A phenylalanine on a helix near the target's C terminus stood out in this site, with a proline- and glycine-rich tail just beyond it. The target was a DUF1993 domain-containing protein from Caulobacter, and the binder was a nanobody. All structures were predictions, and each swap's effect on binding was judged by computation rather than measured.

Target sequence: MDLHAIAVPTYVNMMKGLIGQLSKGEAFAAETGLAPADLIGARLAPDMFPLSTQVRFVCVQASDLLRHLTGADSFAPAEDATDFDGLRAQLTDAIARLEAAPASALDAAKDKAVELKLPNGMAFDMTGEQFVRDWGFAQVYFHLTTAYAILRHKGVPLGKADWVPHMFAYIRPGTLPGG

Starting nanobody, numbered sequentially: QVQLVESGGGLVQPGGSLRLSCAASGSTINVFGMGWYRQAPGKQRELVAHIFSGGFFNYADSVKGRFTISRDNAKNTVYLQMNSLKPEDTAVYYCNELTQVTPGDGISKSDFKTSWGQGTQVTVSS

In silico complex, binder last:
């Protein structure tokens, strides 16, 4: 499995989808009178992170993918964004960083020893392939799904098409929904 | 009620360029995509280019590399930059808006509806 070809398009496609979901959330707030801060600060439970942090942690997963596989310096945002422009800007920057990553550097990491250290002191010893398959995808999808769920819970009219908009790049001409 | 207003059509020589614009009015909350179709005399209307949520796009094979679709979310406007125009590009170009009407756990054709503009003529002739 070529790690770049599987991981980078996956992260990028889903992050572009999240940008669209955030834009729909912004339009929803403007049209219904919901304060933007009430969306950006919303959470599914008191002990779960708010939307702003979920978006930042998606960007953290993009940064960690490159850091663990290639040794690149972190580009992870240090602070939560406070408005929708900031949320999209964090994602746009992370997407650009992933798209600029050399495929050969990621692919060379398949059998490389990777140490995953958590802030609480736990550490996991893995290969690059195990890191991507068993940690990276799980983490990025967790935060992506939680961001989707926060927006949907607050009433933003998101549907499955908003989760996988990239699929429409592959739609067969003539089968596009046309009413 | 969504209204779609096209502009930018006209007469151009082969090899020339045109830029079509389509401004949308009304609620944007459920807009999933915007795009362009074209219809030449005696032919069926065909997809030219569409841009979707997240910036994903689809082009007809006949226009790939020559046409570029883009969107200005602040102005609710979609653009079609048409370069290296050929006589076979001659058609009425229609703006299309794709609206998601039943967002839920699945994806179905019936989850969407479309709105159409009045069309703008593009003529490529020497």
């Amino acid at each position: 499995m070529d790690l770049h070809a599987i991981a980078v398009p996956t992260y990028v496609n889903m992050m572009k989808g999240l940008i669209g979901q955030l834009s729909k959330g912004e339009a929803f707030a403007a049209e219904t009178g919901l304060a933007p801060a009430d969306l950006i600060g919303a959470r599914l439970a008191p002990d779960m992170f708010p939307l702003s942090t979920q978006v930042r942690f998606v960007c953290v997963q993009a940064s960690d993918l490159l850091r663990h596989l290639t040794g690149a310096d972190s580009f992870a945002p240090a602070e939560d964004a406070t408005d929708f422009d900031g949320l999209r800007a964090q994602l746009t920057d992370a997407i650009a960083r992933l798209e600029a990553a050399p495929a050969s550097a990621l692919d060379a990491a398949k059998d490389k020893a990777v140490e995953l250290k958590l802030p609480n002191g736990m550490a996991f010893d893995m290969t690059g392939e195990q890191f991507v398959r068993d940690w990276g995808f799980a983490q990025v999808y967790f935060h992506l799904t939680t961001a989707y769920a926060i927006l949907r819970h607050k009433g933003v009219p998101l549907g499955k098409a908003d989760w996988v908009p990239h699929m429409f790049a592959y739609i067969r001409p003539g089968t596009l929904p046309g009413g | 009620q969504v209204q779609l207003v096209e502009s930018g059509g006209g007469l151009v020589q082969p090899g020339g360029s045109l830029r079509l614009s389509c401004a949308a009015s009304g609620s944007t909350i459920n807009v999933f995509g915007m795009g362009w179709y074209r219809q030449a005399p005696g032919k069926q209307r065909e997809l030219v280019a569409h841009i979707f949520s997240g910036g994903f796009f689809n082009y007809a094979d006949s226009v790939k590399g020559r046409f570029t679709i883009s969107r200005d979310n602040a102005k609710n406007t979609v653009y079609l930059q048409m370069n290296s125009l050929k006589p076979e590009d001659t058609a009425v170009y229609y703006c299309n808006e794709l609206t998601q009407v039943t967002p839920g756990d699945g994806i179905s054709k019936s989850d969407f509806k479309t709105s159409w503009g009045q069309g703008t003529q593009v003529t490529v002739s020497s």

In the starting model, that phenylalanine, target Phe168, met binder Phe32, Phe52 and Phe112. The binder's CDR1 reached target Glu31, while CDR3 ran along target residues Pro157 to Asp162 and touched Pro177 in the tail.

## Candidate 1

Swapping asparagine 30 to valine, phenylalanine 52 to tryptophan, glycine 54 to serine and glycine 106 to alanine ranked far lower than the start. No reliable complex emerged to explain why. In CDR2, Phe52 had rested on target Phe168 and Leu176, where a larger ring may have fitted poorly; the other three residues had only grazed the target.

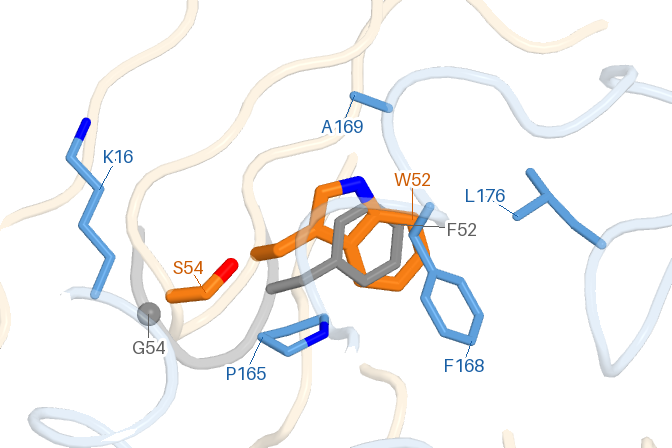
Phenylalanine 52 to tryptophan and glycine 54 to serine near target Lys16, Phe168 and Leu176, with old side chains gray, new ones orange and target residues blue. Each close-up shows one of several predicted models, with close polar atoms joined by dashes; the text goes by what most predictions agree on, which may be fewer bonds.

## Candidate 2

With serine 53 to alanine, isoleucine 107 to tyrosine, lysine 109 to valine and lysine 113 to tyrosine, the design underperformed badly in silico. In CDR3, Tyr107 lost the isoleucine's packing against target Lys160 and Ala161, and Val109 met target Ala161 and Phe168 instead of Pro177. This suggested a displaced loop. Positions 53 and 113 made little or no contact either way.

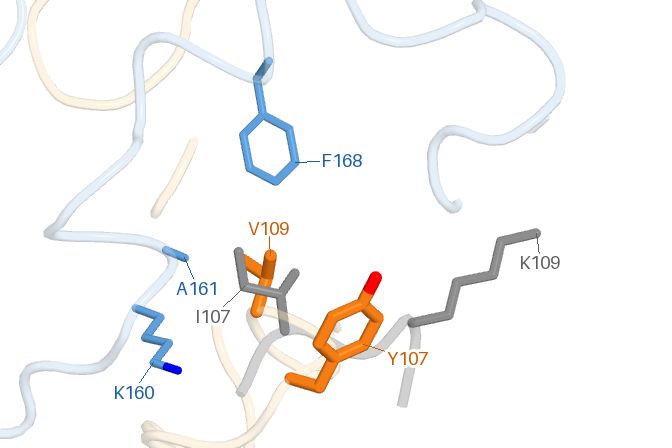
Lysine 109 to valine and isoleucine 107 to tyrosine near target Lys160, Ala161 and Phe168, with the old binder overlaid on the new pose.

## Candidate 3

Proline 103 to lysine and glycine 106 to tryptophan, both in CDR3, ranked lower. Lys103 kept the proline's contact with target Pro157 but lost Leu158, and Trp106 still only brushed target Lys160. The proline's rigidity may have helped shape the loop.

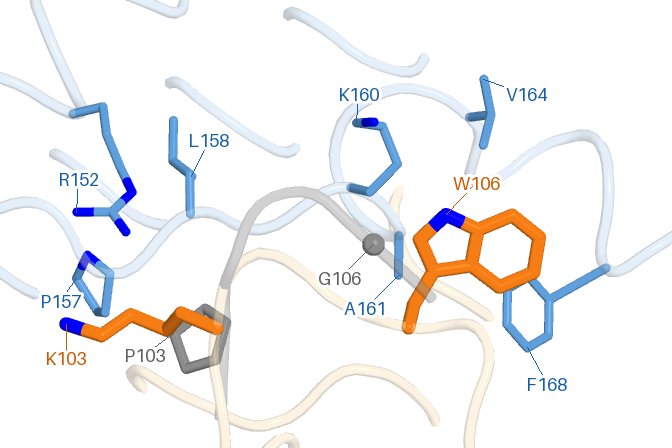
Proline 103 to lysine and glycine 106 to tryptophan near target Pro157, Leu158 and Lys160.

## Candidate 4

Glycine 54 to asparagine with threonine 99 to leucine ranked far lower and gave no trustworthy pose. Binder Thr99 had lacked steady contact, while Gly54 had skimmed target Lys16 and Gly20. A side chain so near that helix may have been hard to accommodate.

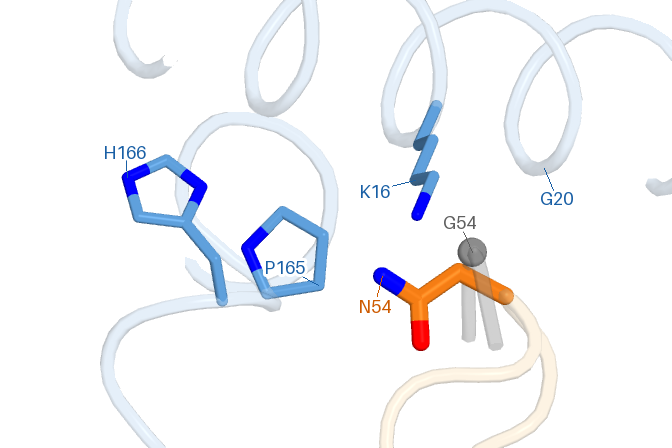
Glycine 54 to asparagine near target Lys16 and Gly20.

## Candidate 5

Isoleucine 29 to serine and threonine 114 to valine outperformed the start in silico, making this the current lead. In CDR1, Ser29 still packed against target Ala27 and Phe28 but now hydrogen-bonded to Glu31, plausibly a better match for that carboxylate. Binder Asn30 took over contact with target Pro157. In CDR3, the nonpolar Val114 touched target Gly178 as well as Pro177, and framework Tyr37 reached target Gly179. Neither swap was tested alone.

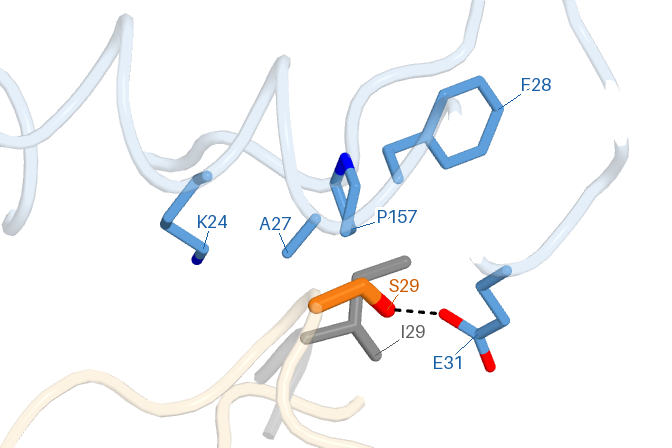
Isoleucine 29 to serine beside target Ala27, Phe28 and Glu31.

## Candidate 6

Asparagine 58 to serine plus phenylalanine 112 to tryptophan ranked well below the current lead. In CDR2, the shorter Ser58 lost the hydrogen bond to the backbone of target Ala169. Trp112 added target Ala161 to its Pro177 contact, but binder Leu47 and Lys109 let go of the tail, perhaps disturbed by the bulkier ring.

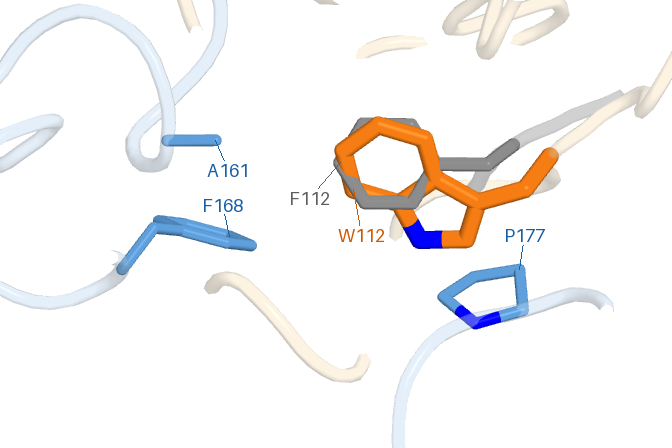
Phenylalanine 112 to tryptophan near target Ala161, Phe168 and Pro177.

## Candidate 7

Changing phenylalanine 32 to tyrosine, phenylalanine 56 to isoleucine and phenylalanine 112 to tyrosine ranked far lower, with no dependable pose. Binder Phe32 had covered target Ala161, Pro165 and Phe168; binder Phe56 had spanned target Asn13, Lys16, Pro165 and His166; and binder Phe112 had touched target Pro177. Added hydroxyls or the lost ring could have spoiled this packing.

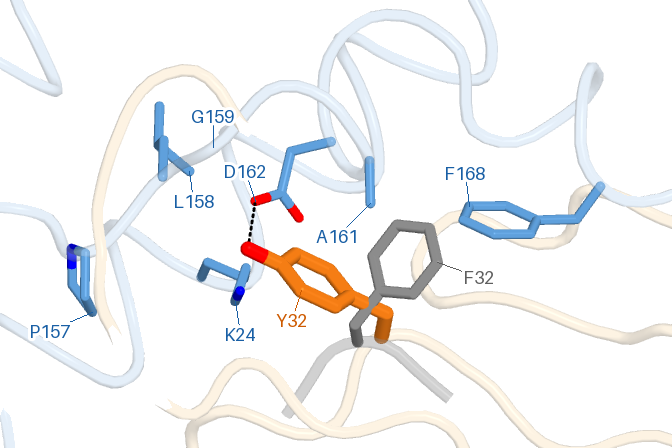
Phenylalanine 32 to tyrosine near target Ala161, Asp162 and Phe168.

## Candidate 8

Valine 31 to arginine, glutamine 100 to methionine and lysine 109 to arginine ranked higher, and all were carried forward. Arg109 replaced the lysine's packing on the tail with hydrogen bonds to the backbone of target Thr175 and Leu176. Its guanidinium group, with several donors, probably suited the exposed carbonyls. Met100 traded a hydrogen bond to target Asp162 for packing on Gly159, while Arg31, like the valine, only grazed target Lys24.

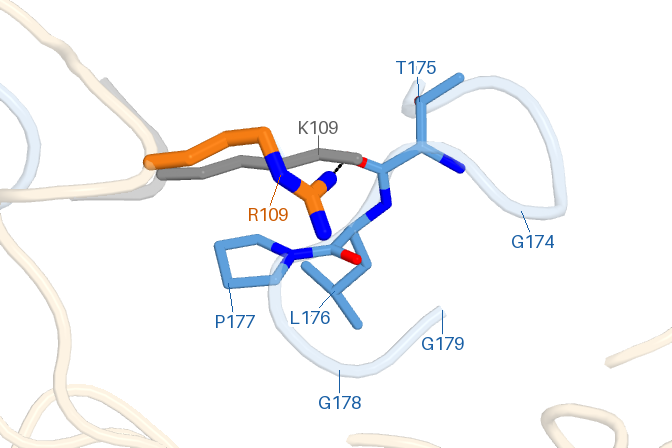
Lysine 109 to arginine beside target Thr175, Leu176 and Pro177.

## Candidate 9

Serine 29 to isoleucine, arginine 31 to leucine and serine 108 to threonine underperformed heavily in silico. Ile29 lost the hydrogen bonds to target Glu31 and the contact with Ala27. Position 31 stayed marginal and position 108 had no steady contact, so suspicion fell mainly on Ile29.

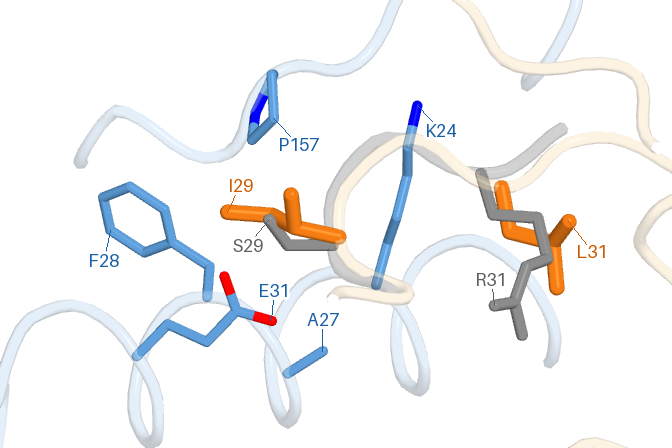
Serine 29 to isoleucine and arginine 31 to leucine near target Lys24, Ala27 and Glu31.

## Candidate 10

Phenylalanine 57 to threonine, asparagine 58 to lysine, threonine 102 to lysine and glycine 106 to threonine together outperformed the current lead in silico and replaced it. Asn58 had hydrogen-bonded to the backbone of target Phe168 and Ala169. The longer Lys58 reached further along, bonding to the backbone of target Ile171 and packing against Ile171 and Pro173. Binder Gly104 also gained a backbone hydrogen bond with target Lys160. The other swapped positions made little or no contact, though indirect contributions remained possible.

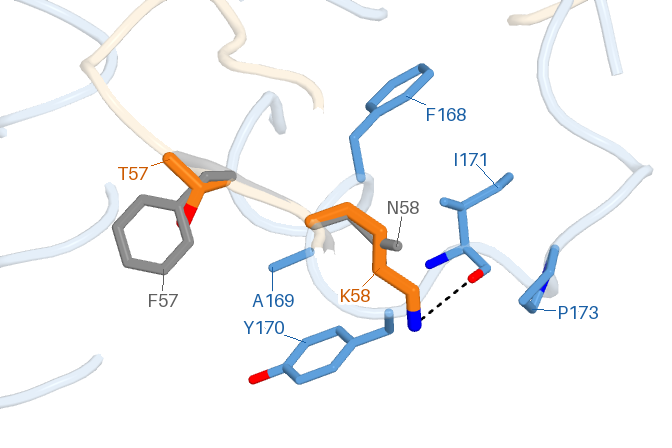
Asparagine 58 to lysine and phenylalanine 57 to threonine near target Ala169, Ile171 and Pro173.

## Candidate 11

Asparagine 30 to threonine with leucine 98 to phenylalanine left the ranking about level, and neither was kept. Both preserved their contacts: Thr30 with target Pro157, and Phe98 with target Leu176 and Pro177. Binder Ser29 gained a hydrogen bond to target Lys24, while some tail contacts disappeared.

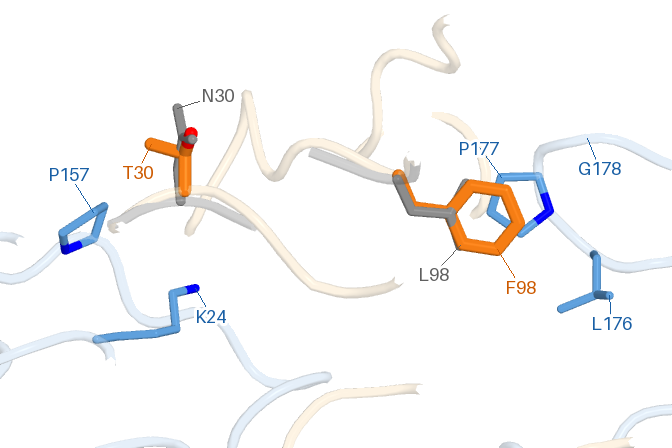
Leucine 98 to phenylalanine and asparagine 30 to threonine near target Pro157, Leu176 and Pro177.

## Candidate 12

A far lower rank followed phenylalanine 56 to glutamine and proline 103 to serine. Gln56 held target Pro165 and His166 but lost Asn13 and Lys16, suggesting that a broad ring bridged the two helices better. Position 103 exchanged packing on target Pro157 for a backbone hydrogen bond to Arg152.

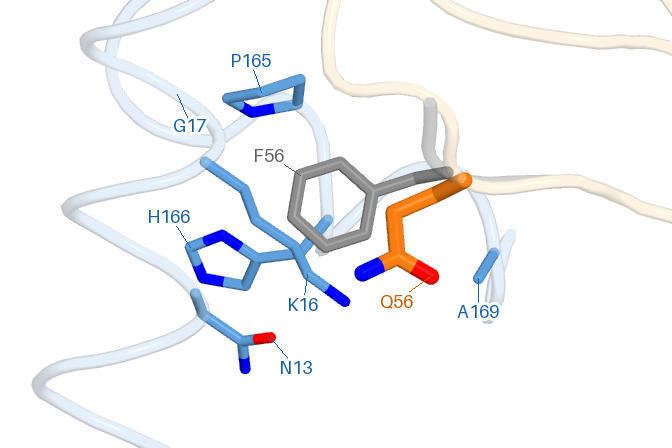
Phenylalanine 56 to glutamine near target Asn13, Lys16, Pro165 and His166.

## Candidate 13

Serine 29 to alanine and methionine 100 to lysine underperformed in silico. Ala29 kept its backbone hydrogen bond to target Glu31 but lost the side-chain bond and the Pro157 contact, hinting that smallness alone was insufficient. Lys100 only skimmed target Gly159, where methionine had packed, and brought a like charge near target Lys24.

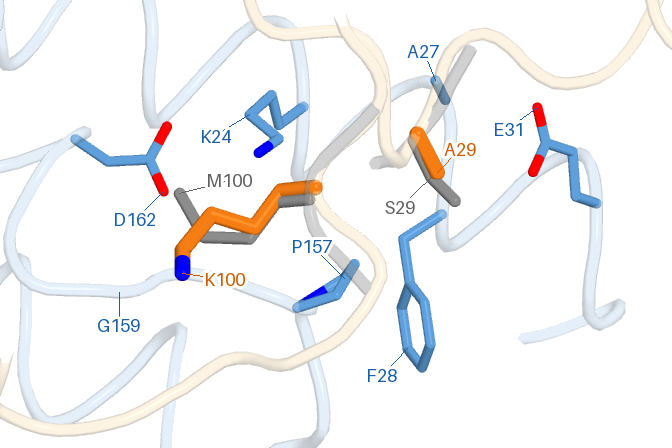
Serine 29 to alanine and methionine 100 to lysine near target Lys24, Glu31 and Gly159.

## Candidate 14

The pairing of leucine 98 to isoleucine and isoleucine 107 to threonine ranked much lower. Ile98 still touched target Leu176 and Pro177, but the smaller, more polar Thr107 kept only target Ala161, losing Lys160. Binder Arg109 also lost its hydrogen bonds to the tail, possibly through a shift in CDR3.

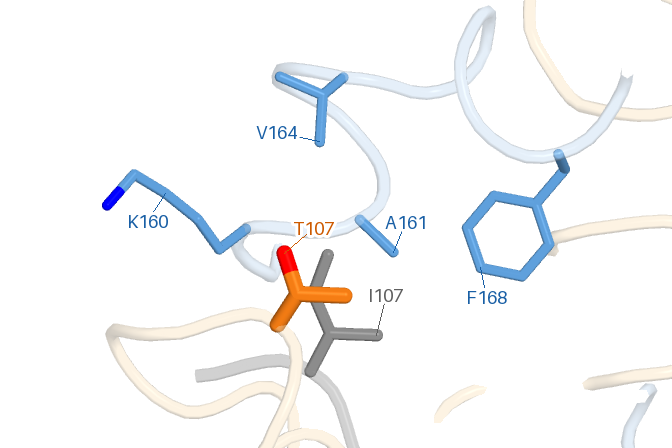
Isoleucine 107 to threonine near target Lys160 and Ala161.

## Candidate 15

Phenylalanine 32 to histidine and phenylalanine 112 to methionine ranked far below the current lead. His32 retained target Ala161, Pro165 and Phe168 but lost Asp162, while Met112 added target Phe168 to Pro177. The contacts explained little, though histidine's polarity may have suited this largely nonpolar patch poorly.

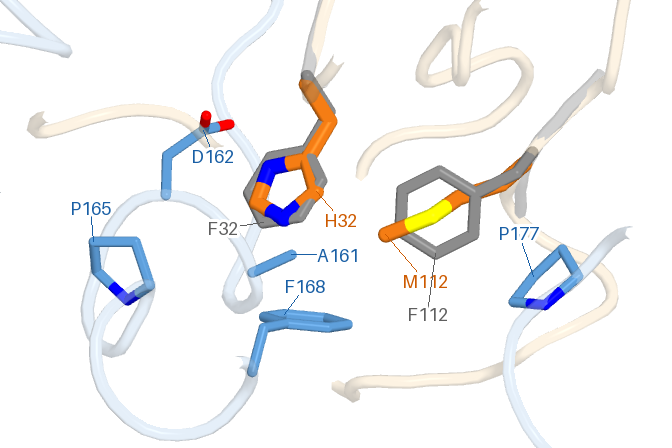
Phenylalanine 32 to histidine and phenylalanine 112 to methionine around target Pro165, Phe168 and Pro177.

## Candidate 16

Serine 27 to aspartate, phenylalanine 56 to tyrosine, proline 103 to glycine and arginine 109 to lysine ranked lower. Asp27 lost the hydrogen bond to target Glu31, plausibly through charge repulsion. Tyr56 gained one to target Asn13 but lost contact with Lys16. Gly103 left target Pro157, and Lys109 packed on the tail without the arginine's hydrogen bonds.

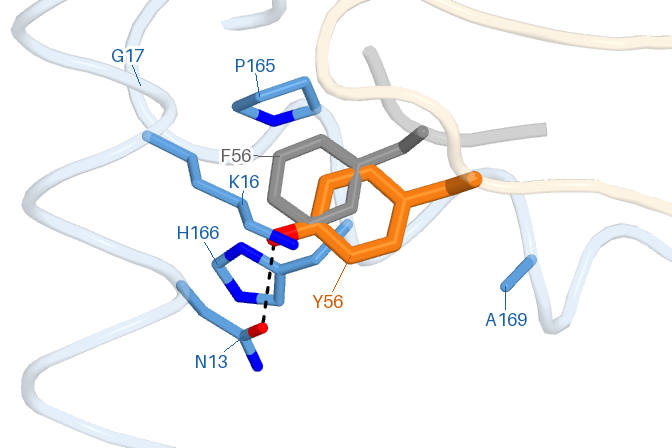
Phenylalanine 56 to tyrosine near target Asn13, Lys16 and His166.

## Candidate 17

Combining serine 29 to isoleucine, serine 53 to glycine, glycine 54 to aspartate and valine 114 to threonine underperformed sharply in silico. Ile29 again gave up the hydrogen bonds to target Glu31, and Thr114 lost target Gly178. Gly53 made only faint contact, while Asp54 pressed against target Ile19, an unpromising partner for a charge.

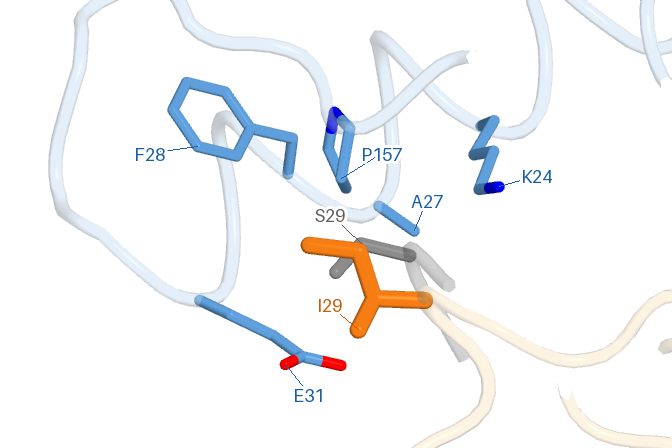
Serine 29 to isoleucine beside target Ala27, Phe28 and Glu31.

## Candidate 18

Phenylalanine 32 to isoleucine with phenylalanine 52 to tryptophan ranked far lower. Ile32 kept target Ala161 and Phe168 but lost Asp162 and Pro165. Trp52 retained the phenylalanine's partners, yet binder Leu47 and Leu98 both lost target Leu176, suggesting that the larger ring disturbed its neighbours.

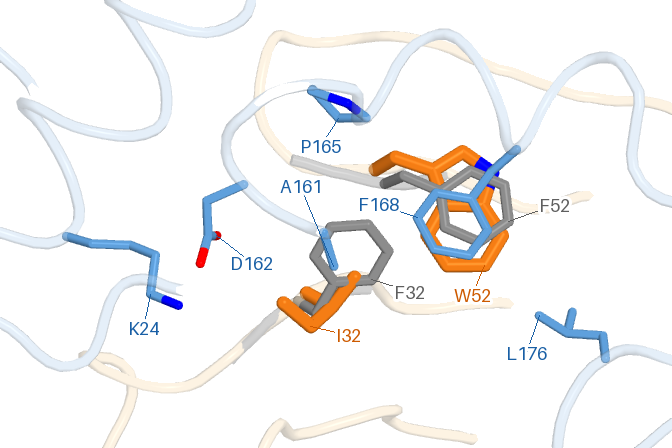
Phenylalanine 32 to isoleucine and phenylalanine 52 to tryptophan around target Pro165, Phe168 and Leu176.

## The final design

Candidate 10, which included the swaps from candidates 5 and 8, was the best overall. It ranked far higher than the start and had a confidently predicted interface.

Final sequence: QVQLVESGGGLVQPGGSLRLSCAASGSTSNRFGMGWYRQAPGKQRELVAHIFSGGFTKYADSVKGRFTISRDNAKNTVYLQMNSLKPEDTAVYYCNELTMVKPGDTISRSDFKVSWGQGTQVTVSS

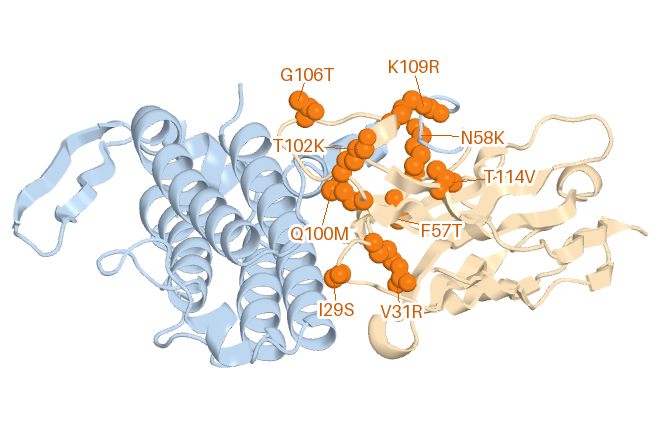
The whole final complex, with the target pale blue, the binder pale orange and side chains that differ from the start as orange spheres.

## What the predictions favored

Because swaps always came in groups, these preferences were inferences. The predictions favored phenylalanine at binder positions 32 and 52 around target Phe168, at 56 between the helices, and at 112 against target Pro177. They also favored serines at binder 27 and 29 to hydrogen-bond with target Glu31, and Met100, Pro103 and Ile107 to pack along target Pro157 to Ala161.

The target's tail appeared to suit long hydrogen-bond donors, binder Lys58 and Arg109, together with nonpolar packing from Val114 and from leucine or phenylalanine at 98.

The swaps to avoid, all from lower-ranked candidates, were any side chain at binder Gly54, an acid at 27, isoleucine or alanine at 29, and replacements of those four interface phenylalanines, even with other aromatics.